Reworking an antibody Fv against a Chitinophagaceae response regulator receiver protein

The target is a response regulator receiver protein from Chitinophagaceae, and the sequence used here may be only one domain of it. Proteins of this family typically relay signals in bacteria through phosphorylation of an aspartate.

Target sequence: MENTKIRILALGYNPPIMAVVLRLINSHDNWNGEMASSLEEALFKLSNHSYDVVLLCAGVSSPDETILKQNISAVGPKTRLIRHFGGGSGLLESEIRRGLQQ

The binder is an antibody Fv, with its heavy chain variable domain called HC and its light chain variable domain called LC. Numbering runs sequentially along each chain and follows no antibody scheme.

Starting binder, HC and LC: VH: EVQLVESGGDLVKPGGSLKLSCAASGFTFSKSTMSWVRQTPDKRLEWVATIFDGTGSTYYPDTVKGRFTISRDNAKNTLYLQMSSLKSEDTAMYYCTRIEFRSGDNYILKSYWGQGTSVTVSS VL: NIMMTQSPSSLAVSAGEKVTMNCKSSQSFVPNNRLYNFLAWYQQKPGQSPKLLIYWASTRESGVPDRFTGSGSGTDFTLTISSVQTEDLAVYYCHQYLGPPNRTFGGGTKLEIK

Co-folded model of the target and the binder:
């Protein structure tokens, strides 16, 4: 039985950057990327959907991350929180693959 | 000054349709999360729809999912609620609301409400 | 499903008295290690729209008098009015607006002034 796609919620506060991130994620056949452009939207999506990864992109602060961590442990204990530090598509892919293995 | 002015409430029969409007001013509408909240005759408050800025994603509770559609026109600074398959339990005062979750570097919550528009669903 | 239960459903007090009203969720929104409560309190005066008083369980909105105090965490929350004024006649609602599942309002507490 083949696994379903890995669901990735990308949170970031710069729309042009997030469009690129989403396109890069969705260029992988086994990944399904969704976007949130605010902390509130991310929390709302986490309460309504299951995700394998929450990716923290540009603009997401340490206080934002703290709120997400607490809510992820409440609704999706298997969900991984991964920070994207910028850079090219290779770094993004490496960050996600690394987080999924650990 | 934030202003939210609802319109379009009316008396309709069960099974009918109605479109509510909310004219917004005093803030950057296109960058704001907008919601509809209704107050039933027994004074209970119920969230019925949200549309987020940026992605434009929309969300509904199960009670109205599939029957109500929230939408926005950023050029006209107007929020809409299209209601269909109306039931008697949809009778309520419908409020347009704006939620501000953050201001600059500070975590805040601000919630702005219009005066409401009345919808009555009755045979 | 998360349910928000408010008590009492109504009360009447004299001006100057202390009032306490409660809000209880059927499920904790805040696990043991959470730092933030997503609980708000609204005031609705007769003929008016609801107005935000308290957010994050205990933070007063700008312009809200010091006599209003929110407290609590987990499943149990309290709104206290230390010295009720005649203009405080209203229905008070608690509301959980973030976190799982679904945004939910309490049934309200009606405050009357003798």
């Amino acid at each position: 039985m083949e696994n379903t796609k890995i669901r990735i919620l990308a949170l970031g506060y710069n729309p042009p950057i997030m469009a690129v991130v989403l396109r890069l994620i969705n260029s992988h056949d086994n990944w399904n990327g969704e976007m949130a452009s605010s902390l509130e939207e991310a929390l709302f999506k986490l309460s309504n959907h299951s995700y394998d990864v929450v990716l923290l992109c540009a603009g997401v602060s340490s206080p934002d991350e703290t709120i997400l961590k607490q809510n992820i442990s409440a609704v999706g204990p298997k969900t991984r929180l991964i920070r994207h530090f910028g850079g090219g598509s290779g770094l993004l892919e490496s960050e996600i693959r690394r987080g999924l293995q650990q | 000054e934030v202003q939210l002015v609802e319109s379009g409430g009316d008396l309709v029969k069960p099974g009918g349709s109605l479109k509510l409007s909310c004219a917004a001013s005093g803030f950057t509408f296109s960058k704001s999360t907008m919601s509809w909240v209704r107050q039933t005759p027994d004074k209970r408050l119920e969230w019925v729809a949200t549309i987020f800025d940026g992605t434009g994603s929309t969300y509904y509770p199960d009670t109205v999912k599939g029957r109500f559609t929230i939408s926005r026109d950023n050029a006209k600074n107007t929020l809409y609620l299209q209601m269909s398959s109306l039931k008697s339990e949809d009778t309520a005062m419908y409020y347009c609301t704006r939620i501000e979750f953050r201001s600059g570097d500070n975590y805040i919550l601000k919630s702005y409400w219009g005066q409401g528009t009345s919808v009555t669903v009755s045979s | 499903n998360i349910m928000m239960t408010q008590s009492p459903s109504s009360l009447a007090v004299s001006a100057g008295e202390k009032v306490t009203m409660n809000c209880k969720s059927s499920q904790s929104f805040v696990p043991n290690n959470r730092l933030y409560n997503f609980l708000a309190w609204y005031q609705q005066k007769p003929g008016q729209s609801p107005k935000l008083l308290i957010y994050w369980a205990s933070t007063r909105e700008s312009g809200v008098p010091d006599r209003f105090t929110g407290s609590g965490s987990g499943t149990d929350f309290t709104l206290t009015i230390s010295s009720v004024q005649t203009e405080d006649l209203a229905v008070y609602y608690c509301h959980q607006y973030l976190g799982p599942p679904n945004r939910t309002f309490g049934g309200g507490t009606k405050l009357e002034i003798k």

The site on the target is mostly helical, with a strand residue, M35, and loop residues such as Y13, S37 and S38 at one side. It mixes greasy side chains (L39, L43, F44, I67) with charged ones (E40, E41, K45, D64). In the starting design, HC F52 and Y59 cover target F44, HC T55 and S57 hydrogen-bond to target E41, HC Y107 reaches target D64, and the LC adds contacts around target L43, I67 and Q70. All structures and outcomes here come from computer prediction, not measurement, and may not reflect real binding.

The first round pairs HC Y107N in CDR-H3 with LC P100T in CDR-L3. The variant ranks about level with the starting design, which stays the best design so far. Y107 lies against target L39, P63 and I67 and hydrogen-bonds to D64; N107 holds no steady contact. T100 loses P100's contact with target V75 and only grazes S47. HC R102 also gives up its salt bridge with target D64, but HC S103 gains a hydrogen bond there, which may offset part of the loss.

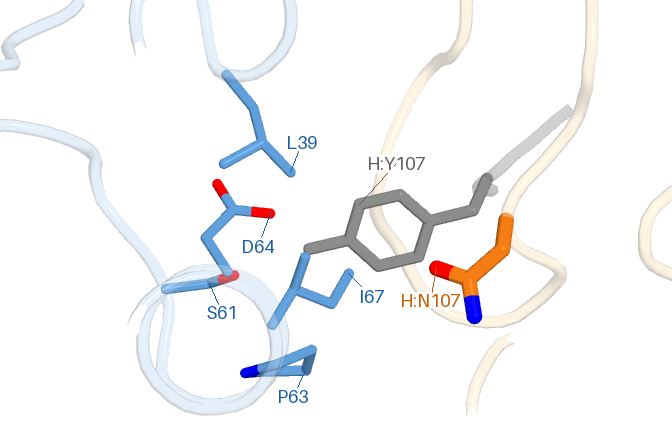
HC Y107N near target L39, S61, P63, D64 and I67, with the old side chain gray, the new one orange and target residues blue. Each close-up shows one of several predicted models, with close polar atoms joined by dashes; the discussion ignores those that don't recur across predictions.

The next round combines two CDR-H2 mutations, HC F52G and HC T55S. The modelled interface deteriorates greatly, and the starting design is kept. F52 covers target E40, E41 and F44, while T55 touches M35 and hydrogen-bonds to E41. With both changed, the model no longer places the antibody reliably. Glycine has no side chain to replace the phenyl ring, a likely contributor, though T55S shares the result.

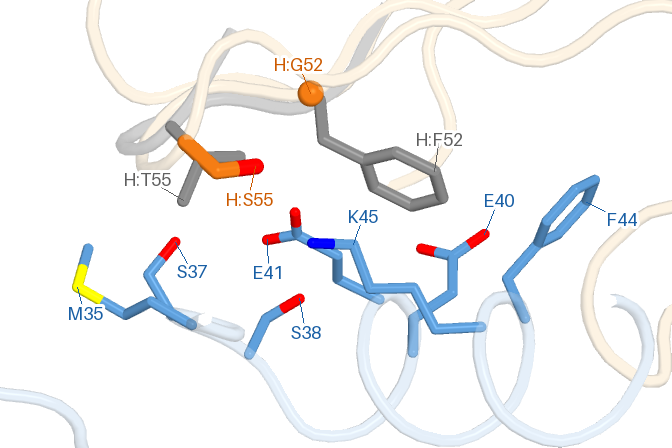
HC F52G and T55S, laid onto the earlier design's pose, near target M35, S37, S38, E40, E41, F44 and K45.

HC F52Y is then tried with LC N102Y in CDR-L3. This pair also ranks far lower, so the starting design remains in place. F52 has the same three target neighbours as before, and LC N102 makes only slight contact with target N48. The variant again has no dependable placement. The added hydroxyl may sit poorly where F52 meets F44, but N102Y could equally be responsible.

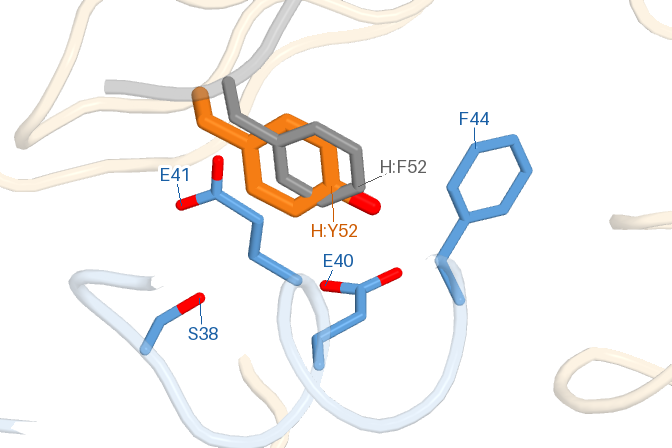
HC F52Y beside target S38, E40, E41 and F44.

Another round joins HC S57W in CDR-H2 to LC Y36L in CDR-L1. Predicted affinity is essentially unchanged, and the starting design is retained. S57 hydrogen-bonds to target E41, whereas W57 lies against S50 and G76. LC Y36 leaves target I67, and L36 meets E40 instead. The whole binder sits differently, so the bulky tryptophan may favor another way of docking rather than a better one.

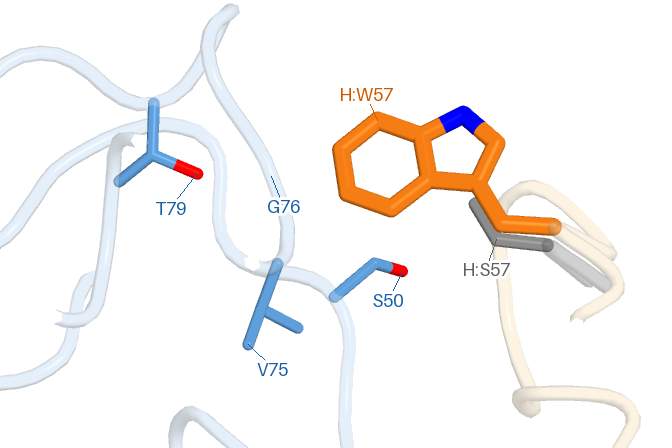
HC S57W near target S50, V75, G76 and T79, with the old binder laid onto the new pose.

HC Y59F in CDR-H2 comes together with LC L35I in CDR-L1. The modelled interaction gets much stronger, and this pair becomes the best design so far. Y59 rests on target F44 and K45; F59 keeps both and adds N48. HC S57 gains a hydrogen bond to target K45, while LC I35 now only brushes Q70. Keeping the aromatic ring without its polar hydroxyl may suit the surface by F44, but the gain belongs to the pair.

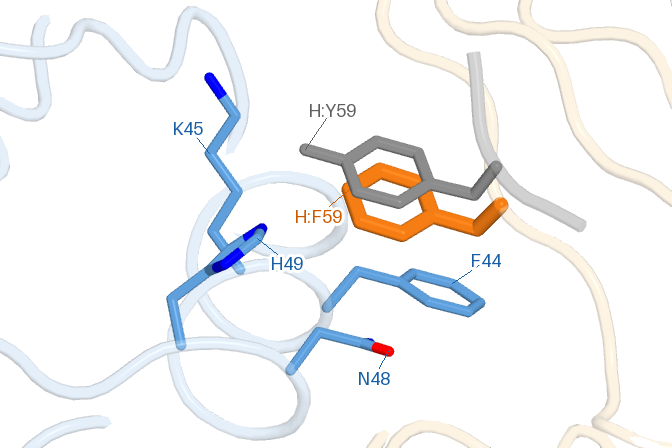
HC Y59F against target F44, K45, N48 and H49.

HC E100Y in CDR-H3 is next, alongside LC P101E in CDR-L3. The variant ranks far lower, and the F59 design is kept. E100 lightly touches target E40, and P101 makes slight contact with F44, S47 and N48. Neither replacement can be placed with confidence. Those light contacts do not explain so large a drop.

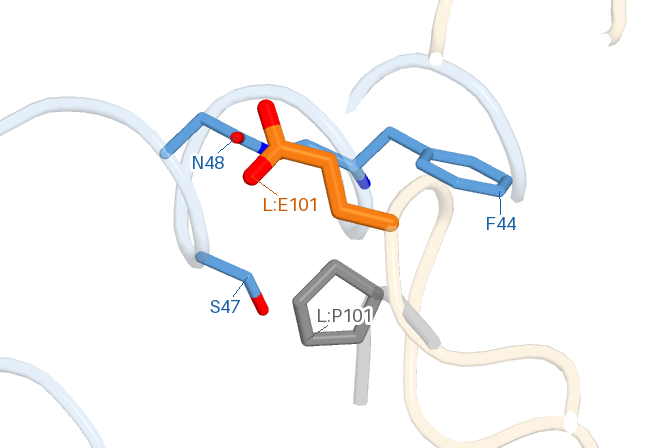
LC P101E, laid onto the earlier design's pose, near target F44, S47 and N48.

In the round that follows, LC Y36L returns with LC P101A. The modelled interface becomes much worse, and the F59 design stays. Y36 contacts target P63 and I67, but L36 turns up against E40 and L43, and A101 has no steady partner. The binder again adopts a different pose. Losing the aromatic ring at position 36 may loosen the original docking, though P101A is a possible cause too.

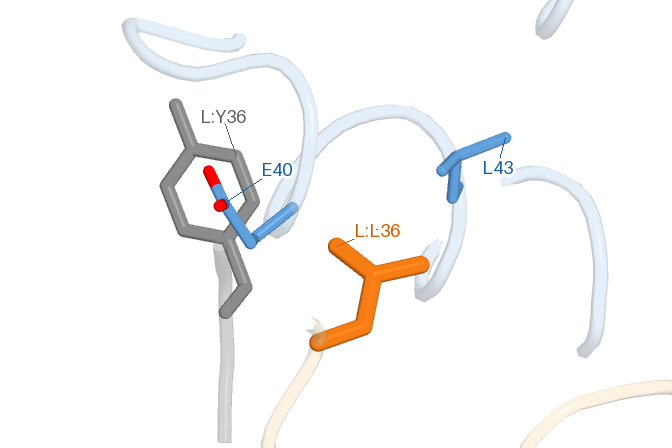
LC Y36L near target E40 and L43, with the old binder laid onto the new pose.

HC G54F in CDR-H2 is paired with HC D105I in CDR-H3. The combination ranks higher, a plain gain, and it is carried forward as the best design so far. G54 barely reaches target S37, while F54 lies against P15, M35 and S37. Position 105 has no steady target contact before or after. The contacts therefore point to the new aromatic surface at 54, although D105I has not been tested apart from it.

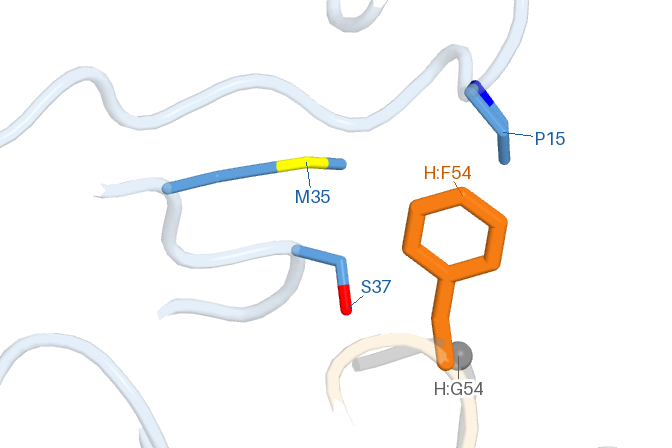
HC G54F beside target P15, M35 and S37.

Two phenylalanines then become tryptophan: HC F59W in CDR-H2 and HC F101W in CDR-H3. The modelled interaction gets weaker, and the F54 design is kept. W59 holds target F44 but loses K45 and N48. W101 keeps L39 and E40, adds L43, and still hydrogen-bonds to E40, now through its side chain instead of its backbone. Since position 101 gains contact, the larger ring at 59 may be the poorer fit, but this remains an inference.

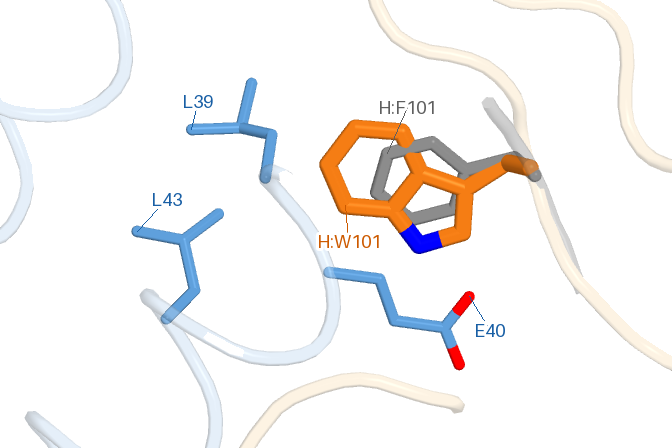
HC F101W against target L39, E40 and L43.

HC F59I is tested with LC F29H in CDR-L1. A large loss of affinity is expected, so the F54 design stands. I59 touches only target F44, again without K45 and N48. LC F29 has a faint contact with target A74, which H29 loses. Isoleucine lacks a flat aromatic ring, which may explain its narrower cover, though the two mutations are not separated.

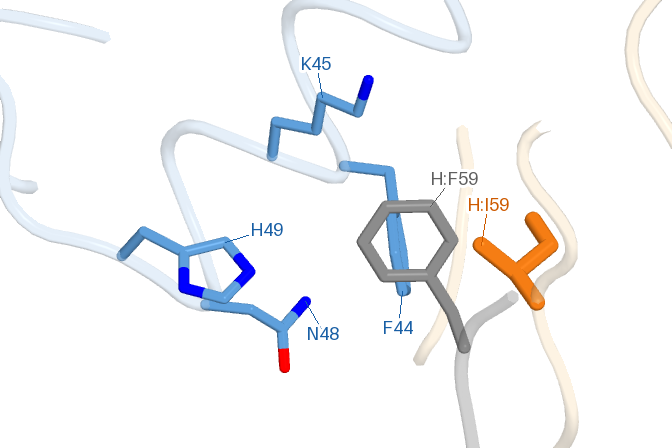
HC F59I near target F44, K45, N48 and H49.

HC F54Y and HC F59Y, both in CDR-H2, add a hydroxyl to each ring. The variant falls far down the ranking, and the F54 design remains. Y54 keeps the same target partners, P15, M35 and S37; Y59 keeps F44 and N48 but loses K45. So small a change in contacts does not account for the size of the drop. An extra polar group on either ring may be unwelcome.

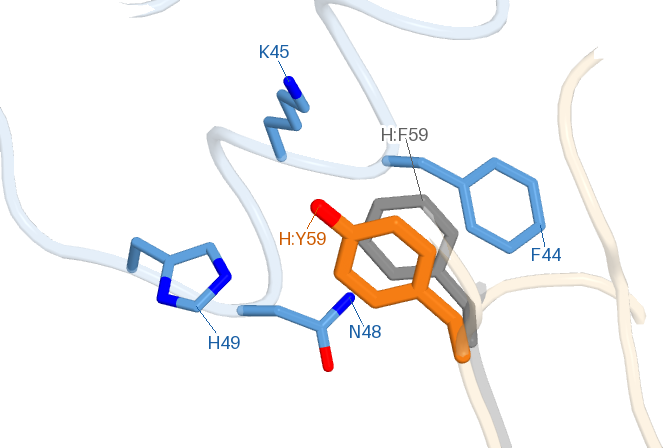
HC F59Y near target F44, K45, N48 and H49.

On the light chain, F38I in CDR-L1 is combined with P101L in CDR-L3. The modelled interface collapses in rank, and the F54 design is retained. F38 lies against target I67, whereas P101 has no steady target contact. In the variant, neither new side chain is placed reliably. Loss of F38's aromatic ring may matter, but P101L cannot be excluded.

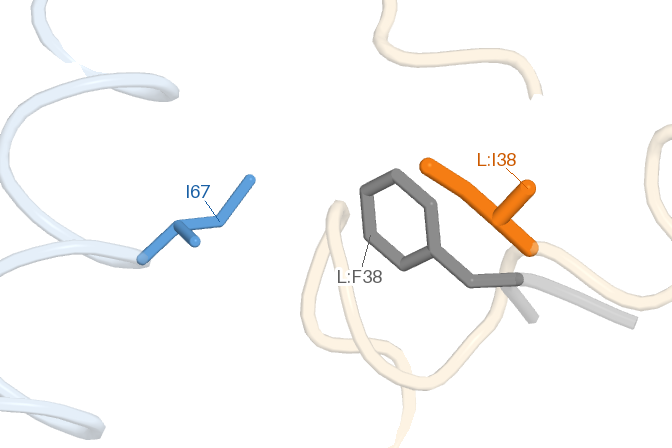
LC F38I, laid onto the earlier design's pose, near target I67.

LC F29Y in CDR-L1 and LC P100A in CDR-L3 make up another round. This version ranks lower, and the F54 design is kept. Y29 loses the faint touch on target A74. A100 swaps light contact with target L43 and S47 for firmer contact with F44, and neighbouring P101 gains S47. HC F101 loses its backbone hydrogen bond to target E40, but the contacts as a whole do not clearly explain the decline.

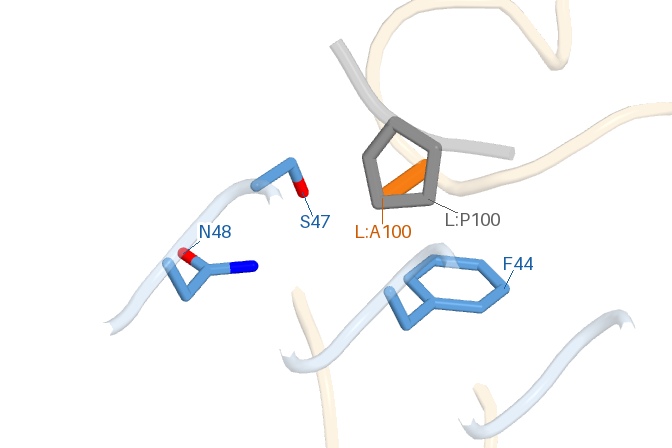
LC P100A near target F44, S47 and N48.

HC D53L in CDR-H2 joins HC Y107M in CDR-H3. Predicted affinity is reduced, and the F54 design holds its place. D53 has no steady target contact, and L53 only skims S37 and S38. Y107 lies on target L39 and I67 and hydrogen-bonds to D64; M107 merely grazes P63, D64 and I67. Methionine cannot replace tyrosine's hydroxyl, yet Y107N also lost these bonds without a clear penalty, so that loss alone may not be the cause.

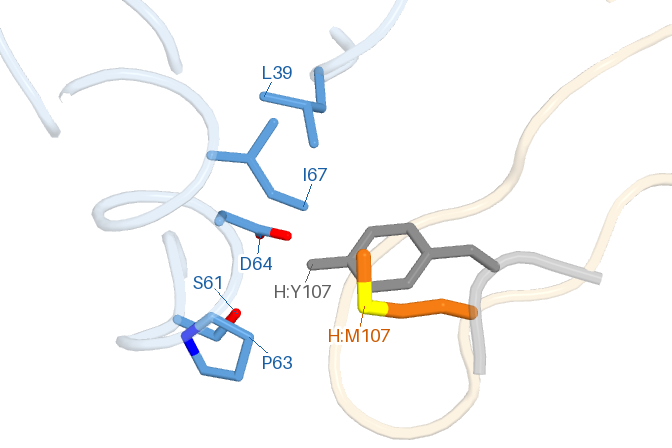
HC Y107M near target L39, S61, P63, D64 and I67.

HC T55P in CDR-H2 is tried with LC P100V in CDR-L3. The variant ranks lower, and the F54 design is again retained. T55 contacts target M35 and hydrogen-bonds to E41; P55 only grazes both. V100 exchanges a light touch on target L43 for one on F44 while keeping S47. Proline has no side-chain hydroxyl for the bond to E41, a plausible part of the loss.

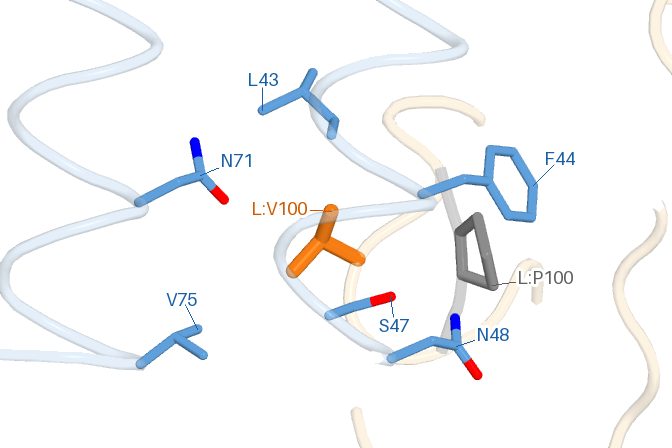
LC P100V near target L43, F44, S47, N48, N71 and V75.

The best design overall is therefore the F54 design, which carries HC G54F, Y59F and D105I with LC L35I. It is predicted to rank far above the starting design, with a confidently modelled interface.

Final binder, HC and LC: VH: EVQLVESGGDLVKPGGSLKLSCAASGFTFSKSTMSWVRQTPDKRLEWVATIFDFTGSTFYPDTVKGRFTISRDNAKNTLYLQMSSLKSEDTAMYYCTRIEFRSGINYILKSYWGQGTSVTVSS VL: NIMMTQSPSSLAVSAGEKVTMNCKSSQSFVPNNRIYNFLAWYQQKPGQSPKLLIYWASTRESGVPDRFTGSGSGTDFTLTISSVQTEDLAVYYCHQYLGPPNRTFGGGTKLEIK

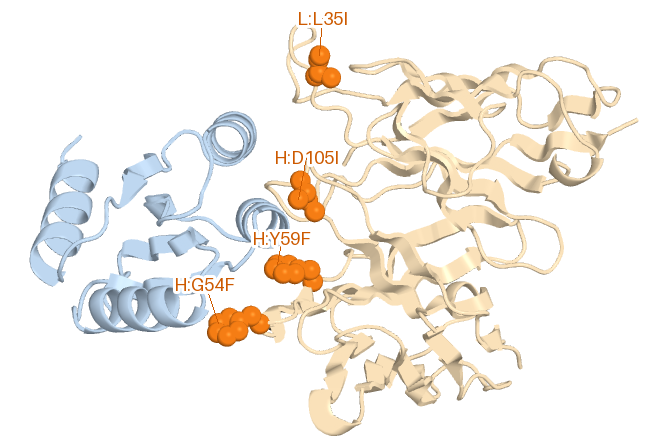
The whole final complex, with the target pale blue, the binder pale orange and the side chains that differ from the start shown as orange spheres.

The predictions favor a binder that centers CDR-H2 on target F44 and its neighbours. Position 59 wants phenylalanine: tyrosine, tryptophan and isoleucine all appear in weaker designs, though always with a partner mutation. Position 52 also seems to want phenylalanine, against target E40, E41 and F44, and position 54 gains from an aromatic ring over P15, M35 and S37. Small hydroxyl side chains at 55 and 57 serve target E41, and S57 also reaches K45; replacing T55 coincides with losses, while S57W shifts the pose without a gain. In CDR-H3, F101 covers target L39 and E40, and Y107 reaches D64, although the predictions are less clear that Y107 is essential. On the light chain, aromatic Y36 and F38 suit the region around target I67, L98 covers L43, and R103 pairs its positive charge with E40. Best avoided are Y36L, which comes with a changed pose both times, and changes at LC P101, where glutamate, alanine and leucine all appear in much weaker designs. Because mutations came in pairs, these preferences are best tested one at a time.